Engineer: The target is the lipoyl-binding domain of the dihydrolipoyllysine-residue acetyltransferase component of pyruvate dehydrogenase from Geobacillus stearothermophilus.

Target sequence: AFEFKLPDIGEGIHEGEIVKWFVKPGDEVNEDDVLCEVQNDKAVVEIPSPVKGKVLEILVPEGTVATVGQTLITLD

Starting minibinder: SNLDGMSFEEQENVFYGIFVIFHNLKRLVRRYVPGSRLVESLTEYFFRAFREYRELLGRAERPREMARLLREFRDIYLGIAAIFNELIRRAQ

Here is the predicted structure of the unmutated complex.
Amino acid sequence: AFEFKLPDIGEGIHEGEIVKWFVKPGDEVNEDDVLCEVQNDKAVVEIPSPVKGKVLEILVPEGTVATVGQTLITLD
Amino acid sequence: SNLDGMSFEEQENVFYGIFVIFHNLKRLVRRYVPGSRLVESLTEYFFRAFREYRELLGRAERPREMARLLREFRDIYLGIAAIFNELIRRAQ
């Protein structure tokens, strides 16, 4: 399984709030499909999938603050 | 040892951060240069390089193979910069 972790998205900011998930367990995604939106102090940033795969589990629900390096979602 | 003094996990995180930035920049480029095939070509090239990178991560890393991939990602970055330079010229 591929563990996708919240990457460093700039500005020296080490956390972000998951505003919205666009996928759910069982969904098929392609490379560059938007998985979620993450908000920091500056902007809302789309987080696309780096891989083609099937969503297994969402580990950080909407409204939750995630830190850089924290696994957000797993794909198969 | 690491080329930049970064752990494997840190390198992966930086790479995914670059990917996120590139995705969001594509939206801006499409707004100002609609129908440009350059963004799609760079995207496709990026994902080919990314898949190769992930395959190397699944095996014991060799410095020469990693250095080659880093040069490919540098070349993607230079392509993105060239697109921005063109957009700046058109805005003037």

Analyst: All structures and binding effects here are computed, not measured.

Engineer: How does the first candidate fare, swapping the binder's glutamate 9 to aspartate, glycine 17 to lysine and phenylalanine 19 to leucine in helix 1?

Analyst: Predicted binding is unchanged, so the starting design remains the parent. Lys17 gains a salt bridge to target Asp8, but Leu19 loses target Ser49, and binder Val20 loses its hydrophobic contacts. These effects may cancel.

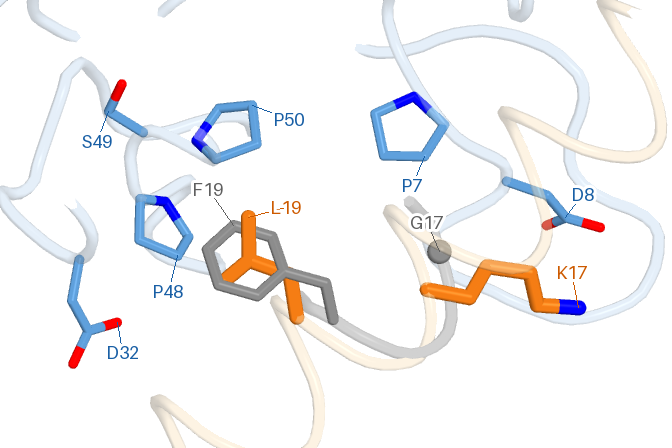
Phenylalanine 19 to leucine and glycine 17 to lysine, with old side chains gray, new ones orange, and target residues including Asp8 and Pro48 blue. Dashes in these pictures mark polar contacts in a single prediction; the text counts only contacts that most of the models share.

Engineer: What about valine 20 to threonine and leucine 78 to glutamate?

Analyst: That ranks level with the parent, which stays. The more polar Thr20 trades target Ile9 and Ile47 for Pro48. Position 78, in helix 3, makes no lasting contact either way.

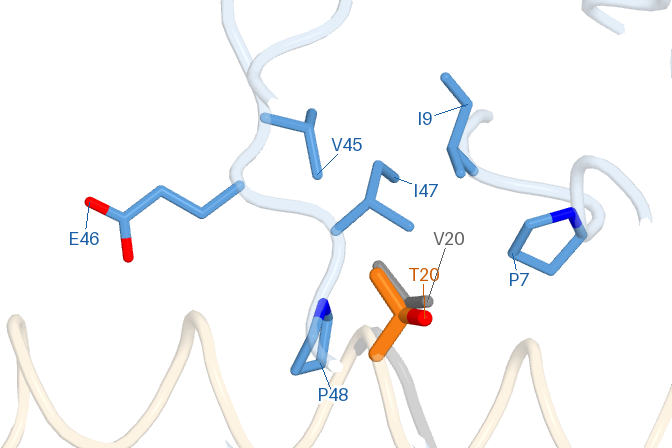
Valine 20 to threonine, with target Ile9, Ile47 and Pro48.

Engineer: And isoleucine 21 to leucine with phenylalanine 47 to histidine?

Analyst: This candidate ranks slightly higher and becomes the parent. In helix 2, Phe47 lies against target Glu31, Asp32 and Pro50, whereas His47 hydrogen-bonds to Asp32, as binder His23 ceases to. A polar ring may suit that acidic patch, though Leu21, now grazing target Ile9, could also contribute.

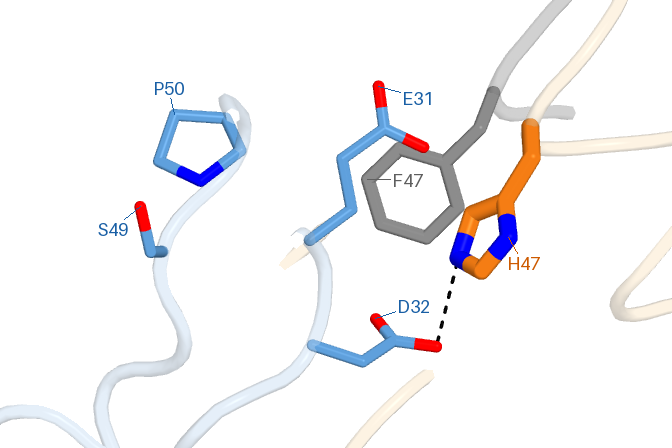
Phenylalanine 47 to histidine, with target Glu31, Asp32 and Pro50.

Engineer: Glutamate 9 to glutamine and phenylalanine 50 to arginine?

Analyst: Predicted binding holds steady, and neither is kept. Arg50 replaces packing against target Pro50 with a hydrogen bond to its backbone and a salt bridge to target Glu31. Neutral Gln9 gives up the bridge to target Lys5.

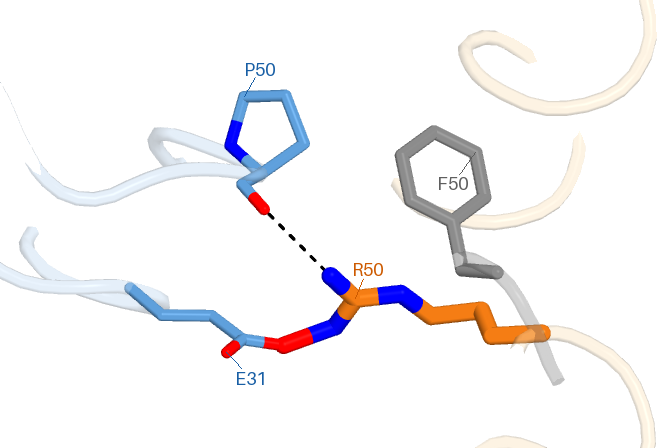
Phenylalanine 50 to arginine, with target Glu31 and Pro50.

Engineer: What of tyrosine 16 to methionine, threonine 43 to lysine and arginine 51 to tyrosine?

Analyst: The ranking is about the same, so the parent stands. Met16 still covers the target's hydrophobic Phe4 and Pro50, exchanging Phe2 for Pro7. Tyr51 holds target Glu31 through a hydrogen bond and packing instead of a salt bridge, while Lys43 finds no stable partner.

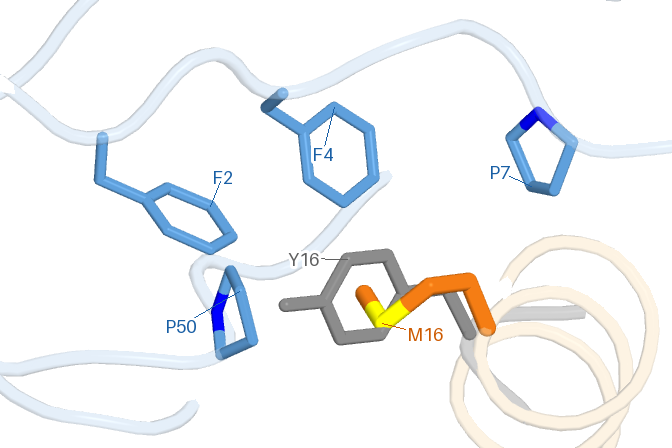
Tyrosine 16 to methionine, with target Phe2, Phe4, Pro7 and Pro50.

Engineer: Glutamate 9 to tyrosine, phenylalanine 19 to valine and arginine 27 to histidine?

Analyst: Together they are expected to hurt and are dropped. Tyr9 reaches target Gly69, but the salt bridges to target Lys5 and Glu46 disappear. Val19 seems too small to cover target Pro48, Ser49 and Pro50 as phenylalanine does.

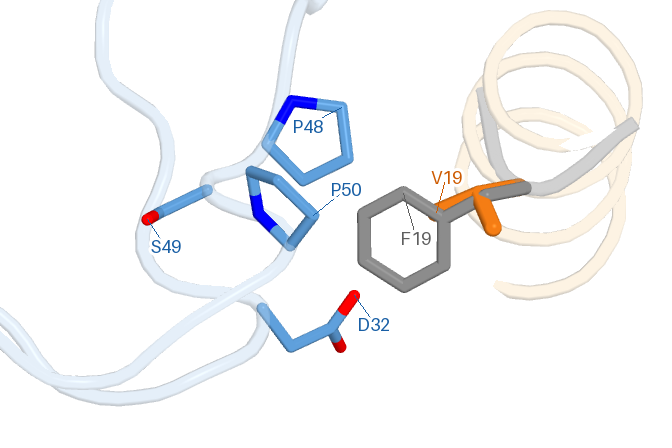
Phenylalanine 19 to valine, with target Pro48, Ser49 and Pro50.

Engineer: How about glutamate 12 to isoleucine with arginine 51 to tyrosine?

Analyst: This candidate ranks lower. Neither new residue engages the target, so the bridge to its Glu31 and a faint contact with its Phe2 go. Tyr51 is tolerated in the earlier combination, where it holds Glu31, so its effect may depend on the accompanying swaps.

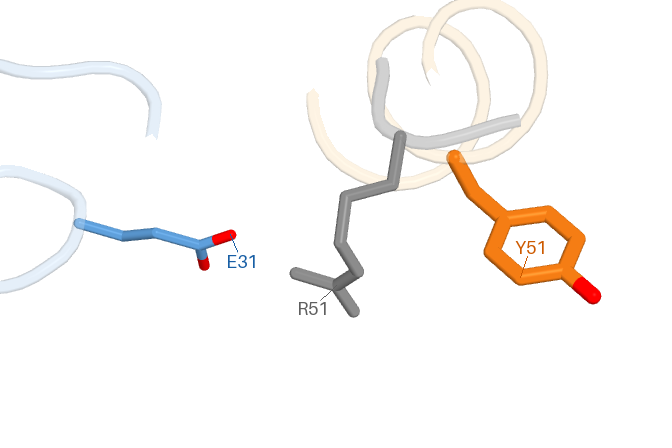
Arginine 51 to tyrosine, with target Glu31.

Engineer: Asparagine 13 to histidine, lysine 26 to histidine and threonine 43 to histidine?

Analyst: Predicted binding is improved, and all three carry forward. His13 keeps the hydrogen bond to target Asp8's backbone, loses the one to Leu6 and adds packing against target Val68. His26 gives up a salt bridge to target Asp32, which His43 only brushes and binder His23 regains from His47. No single swap can be credited.

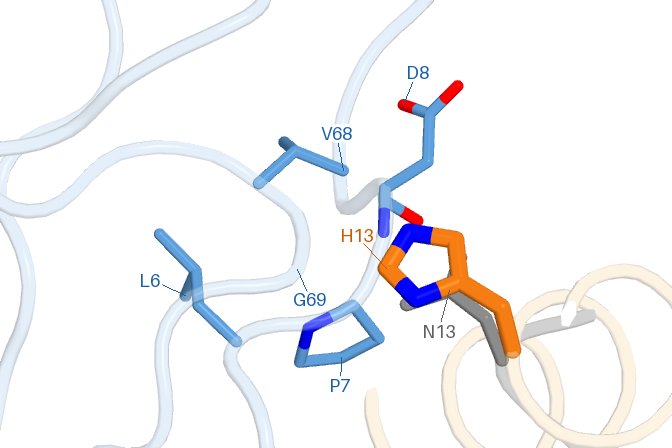
Asparagine 13 to histidine, with target Pro7, Asp8 and Val68.

Engineer: Then histidine 13 to methionine, tyrosine 16 to phenylalanine and arginine 51 to glutamate?

Analyst: Predicted binding is unchanged, as is the parent. Met13 loses the bond to target Asp8, and Glu51 the bridge to target Glu31. Phe16 keeps tyrosine's packing and adds target Pro7, suggesting the hydroxyl is dispensable.

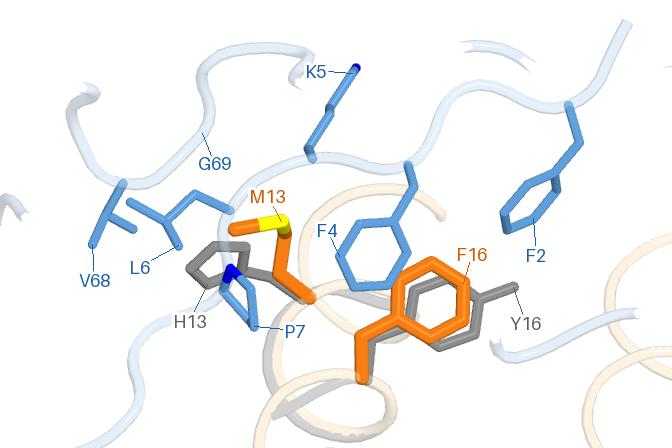
Histidine 13 to methionine and tyrosine 16 to phenylalanine, with target Phe2, Phe4 and Pro7.

Engineer: Glutamate 9 to aspartate, glutamate 10 to glutamine and histidine 13 to asparagine?

Analyst: This ranks alongside the parent and is not kept. Asn13 loses target Val68 but retains Pro7 and the bond to Asp8's backbone. Binder positions 9 and 10 lack lasting contacts before and after.

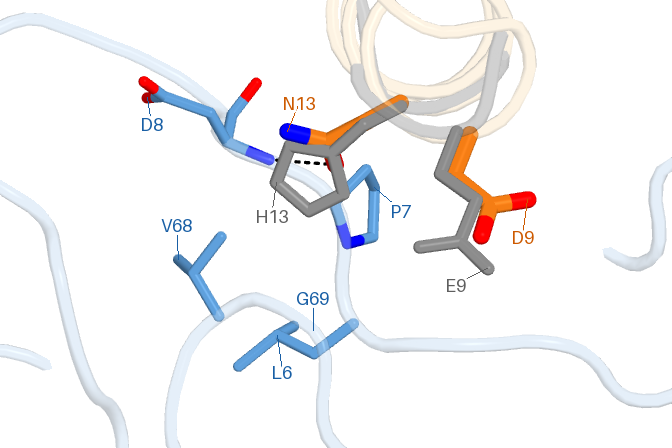
Histidine 13 to asparagine and glutamate 9 to aspartate, with target Pro7, Asp8 and Val68.

Engineer: What about histidine 13 to asparagine, valine 20 to threonine and arginine 48 to glutamate?

Analyst: The combination is predicted to boost binding greatly and becomes the parent. Asn13 sheds histidine's packing and forms a backbone-to-backbone hydrogen bond with target Asp8, against which binder Val14 now rests. Thr20 keeps target Ile9 and Pro48 but loses Ile47, and binder Arg54 bonds to target Pro50's backbone. Position 48 has no stable contact either way. The swaps at 13 and 20 each appear in earlier candidates without benefit, and the contacts do not fully explain so large a gain.

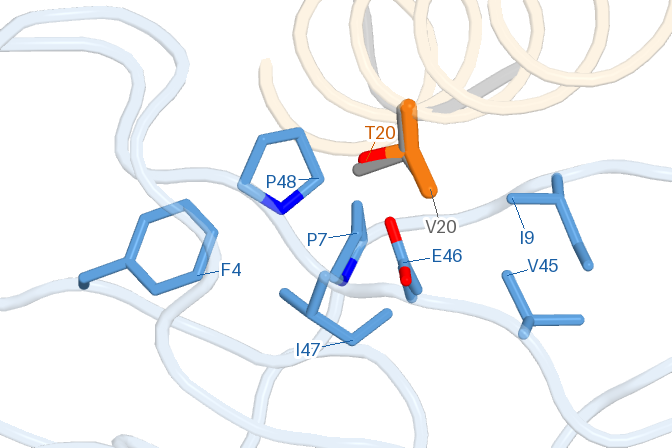
Valine 20 to threonine, with target Ile9, Ile47 and Pro48.

Engineer: Phenylalanine 19 to isoleucine, threonine 20 to tyrosine and asparagine 24 to histidine?

Analyst: That ranks far lower, and the binder cannot be placed reliably, so its new contacts are unknown. In the parent, these positions meet the target's Glu46 to Pro50 stretch. Bulky Tyr20 might crowd it, but that is conjecture.

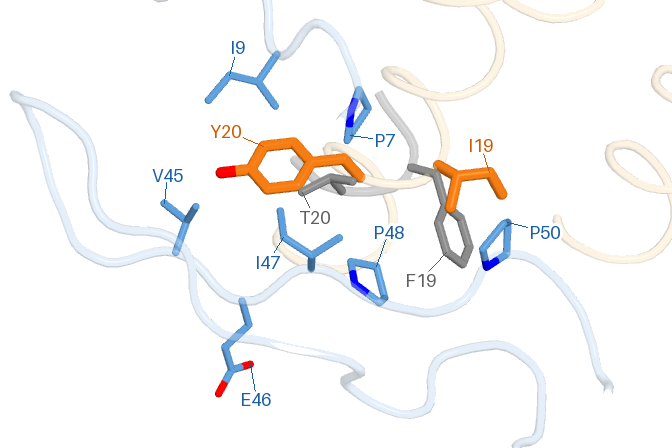
Threonine 20 to tyrosine and phenylalanine 19 to isoleucine, with target Ile9, Pro48 and Pro50.

Engineer: And asparagine 13 to arginine, leucine 21 to tryptophan and histidine 47 to lysine?

Analyst: Predicted binding is reduced. Arg13 loses the backbone pairing with target Asp8, and Trp21 bonds there instead of packing against target Ile9. Lys47 only skims target Glu31, so positive charge alone seems a poor substitute for histidine's hydrogen bond and packing.

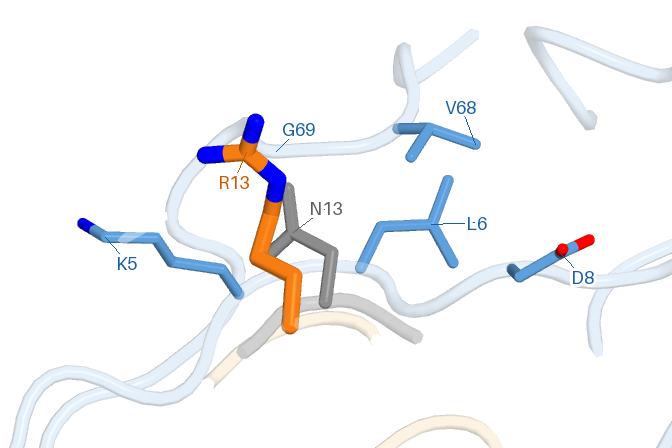
Asparagine 13 to arginine, with target Asp8 and Gly69.

Engineer: Histidine 43 to isoleucine, histidine 47 to phenylalanine and arginine 62 to serine?

Analyst: Little change in binding is predicted, and the parent stays. The histidines' hydrogen bonds to target Asp32 and Glu31 vanish, but Phe47 and binder His23 lie against Asp32, perhaps compensating. Loop position 62 stays out of the interface.

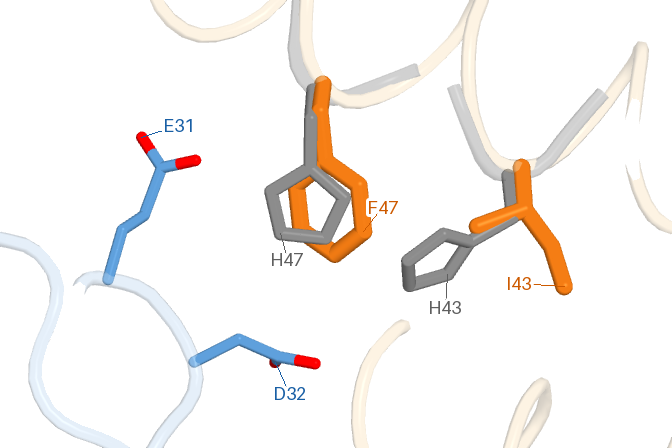
Histidine 47 to phenylalanine and histidine 43 to isoleucine, with target Glu31 and Asp32.

Engineer: Valine 14 to alanine, phenylalanine 19 to tyrosine and histidine 43 to isoleucine?

Analyst: These are predicted to diminish binding. Tyr19 adds hydrogen bonds to the target backbone at Asp32 and Ser49. However, Ala14 scarcely reaches target Asp8, and binder positions 43 and 47 lose their bonds to the acidic patch, which may outweigh that gain.

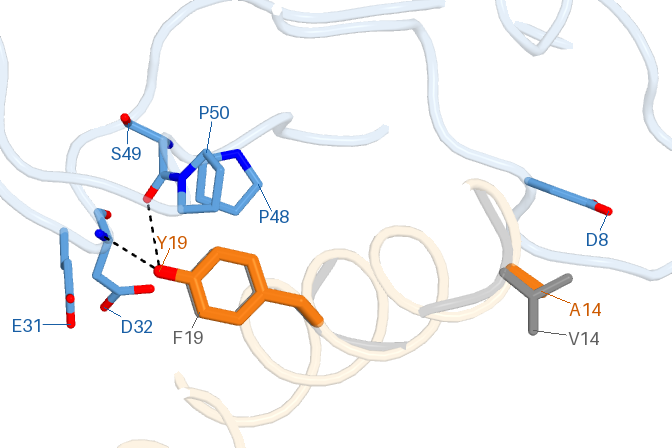
Phenylalanine 19 to tyrosine and valine 14 to alanine, with target Asp8, Asp32 and Ser49.

Engineer: How about leucine 21 to isoleucine and serine 41 to alanine?

Analyst: The candidate ranks about level and is not kept. Ile21 covers target Ile9 as leucine does, fitting their similar hydrophobic character. Binder position 41 has no regular partner.

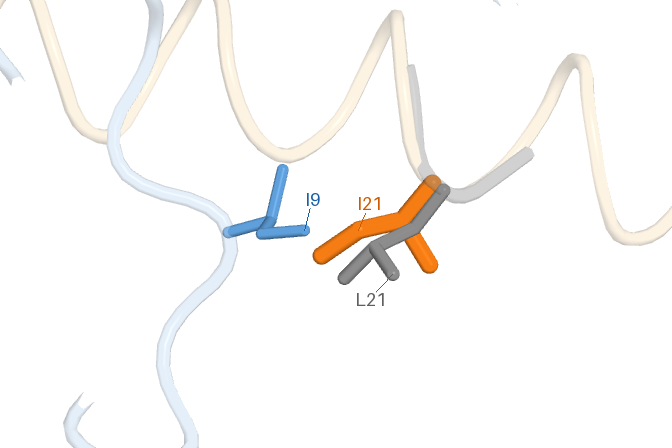
Leucine 21 to isoleucine, with target Ile9.

Engineer: Histidine 43 to isoleucine, arginine 54 to methionine and arginine 59 to glutamate?

Analyst: They are expected to hurt greatly. Met54 loses the hydrogen bond to target Pro50's backbone, and Ile43 the one to target Asp32. Since Ile43 is tolerated in one earlier candidate and position 59 makes no lasting contact, losing Arg54 is the likeliest cause, though it is not isolated.

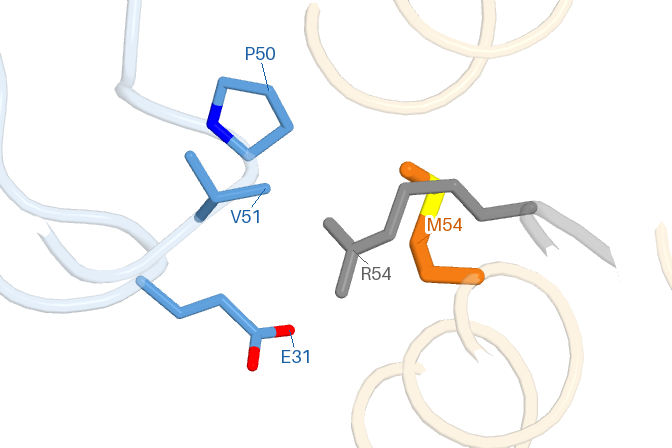
Arginine 54 to methionine, with target Glu31, Pro50 and Val51.

Engineer: Which design ranks highest overall?

Analyst: The one carrying Thr20, Leu21, His26, His43, His47 and Glu48. It ranks far higher than the start, with a confidently predicted interface.

Its sequence: SNLDGMSFEEQENVFYGIFTLFHNLHRLVRRYVPGSRLVESLHEYFHEAFREYRELLGRAERPREMARLLREFRDIYLGIAAIFNELIRRAQ

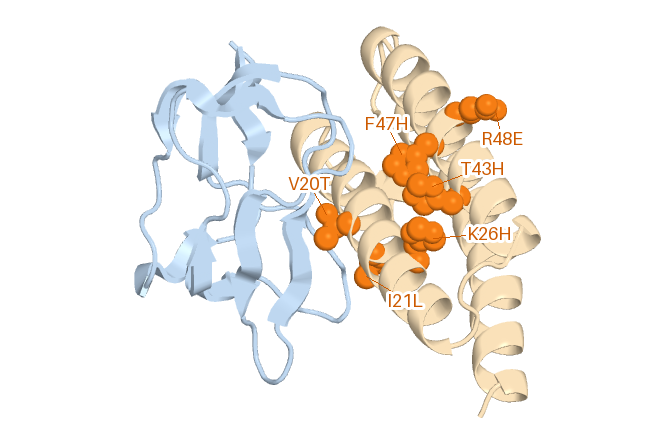
The final complex, with the target pale blue, the binder pale orange and changed side chains as orange spheres.

Engineer: What does this target want from a binder?

Analyst: On helix 1, the predictions favor sizeable hydrophobic side chains at 16 and 19, covering target Phe2, Pro48 and Pro50. They favor compact Thr20 and an aliphatic residue at 21 against target Ile9, with Asn13 and Val14 meeting target Asp8. Binder His23, Asn24 and Arg27 supply polar partners for target Glu46.

On helix 2, they favor hydrogen-bond donors: His43, His47 and Arg51 facing target Glu31 and Asp32, though these are replaceable in some combinations, and Arg54 reaching target Pro50's backbone.

The cautions all come from combined swaps. The predictions disfavor valine or isoleucine at binder position 19, bulky aromatics at 20 and 21, and removing the donor at 54.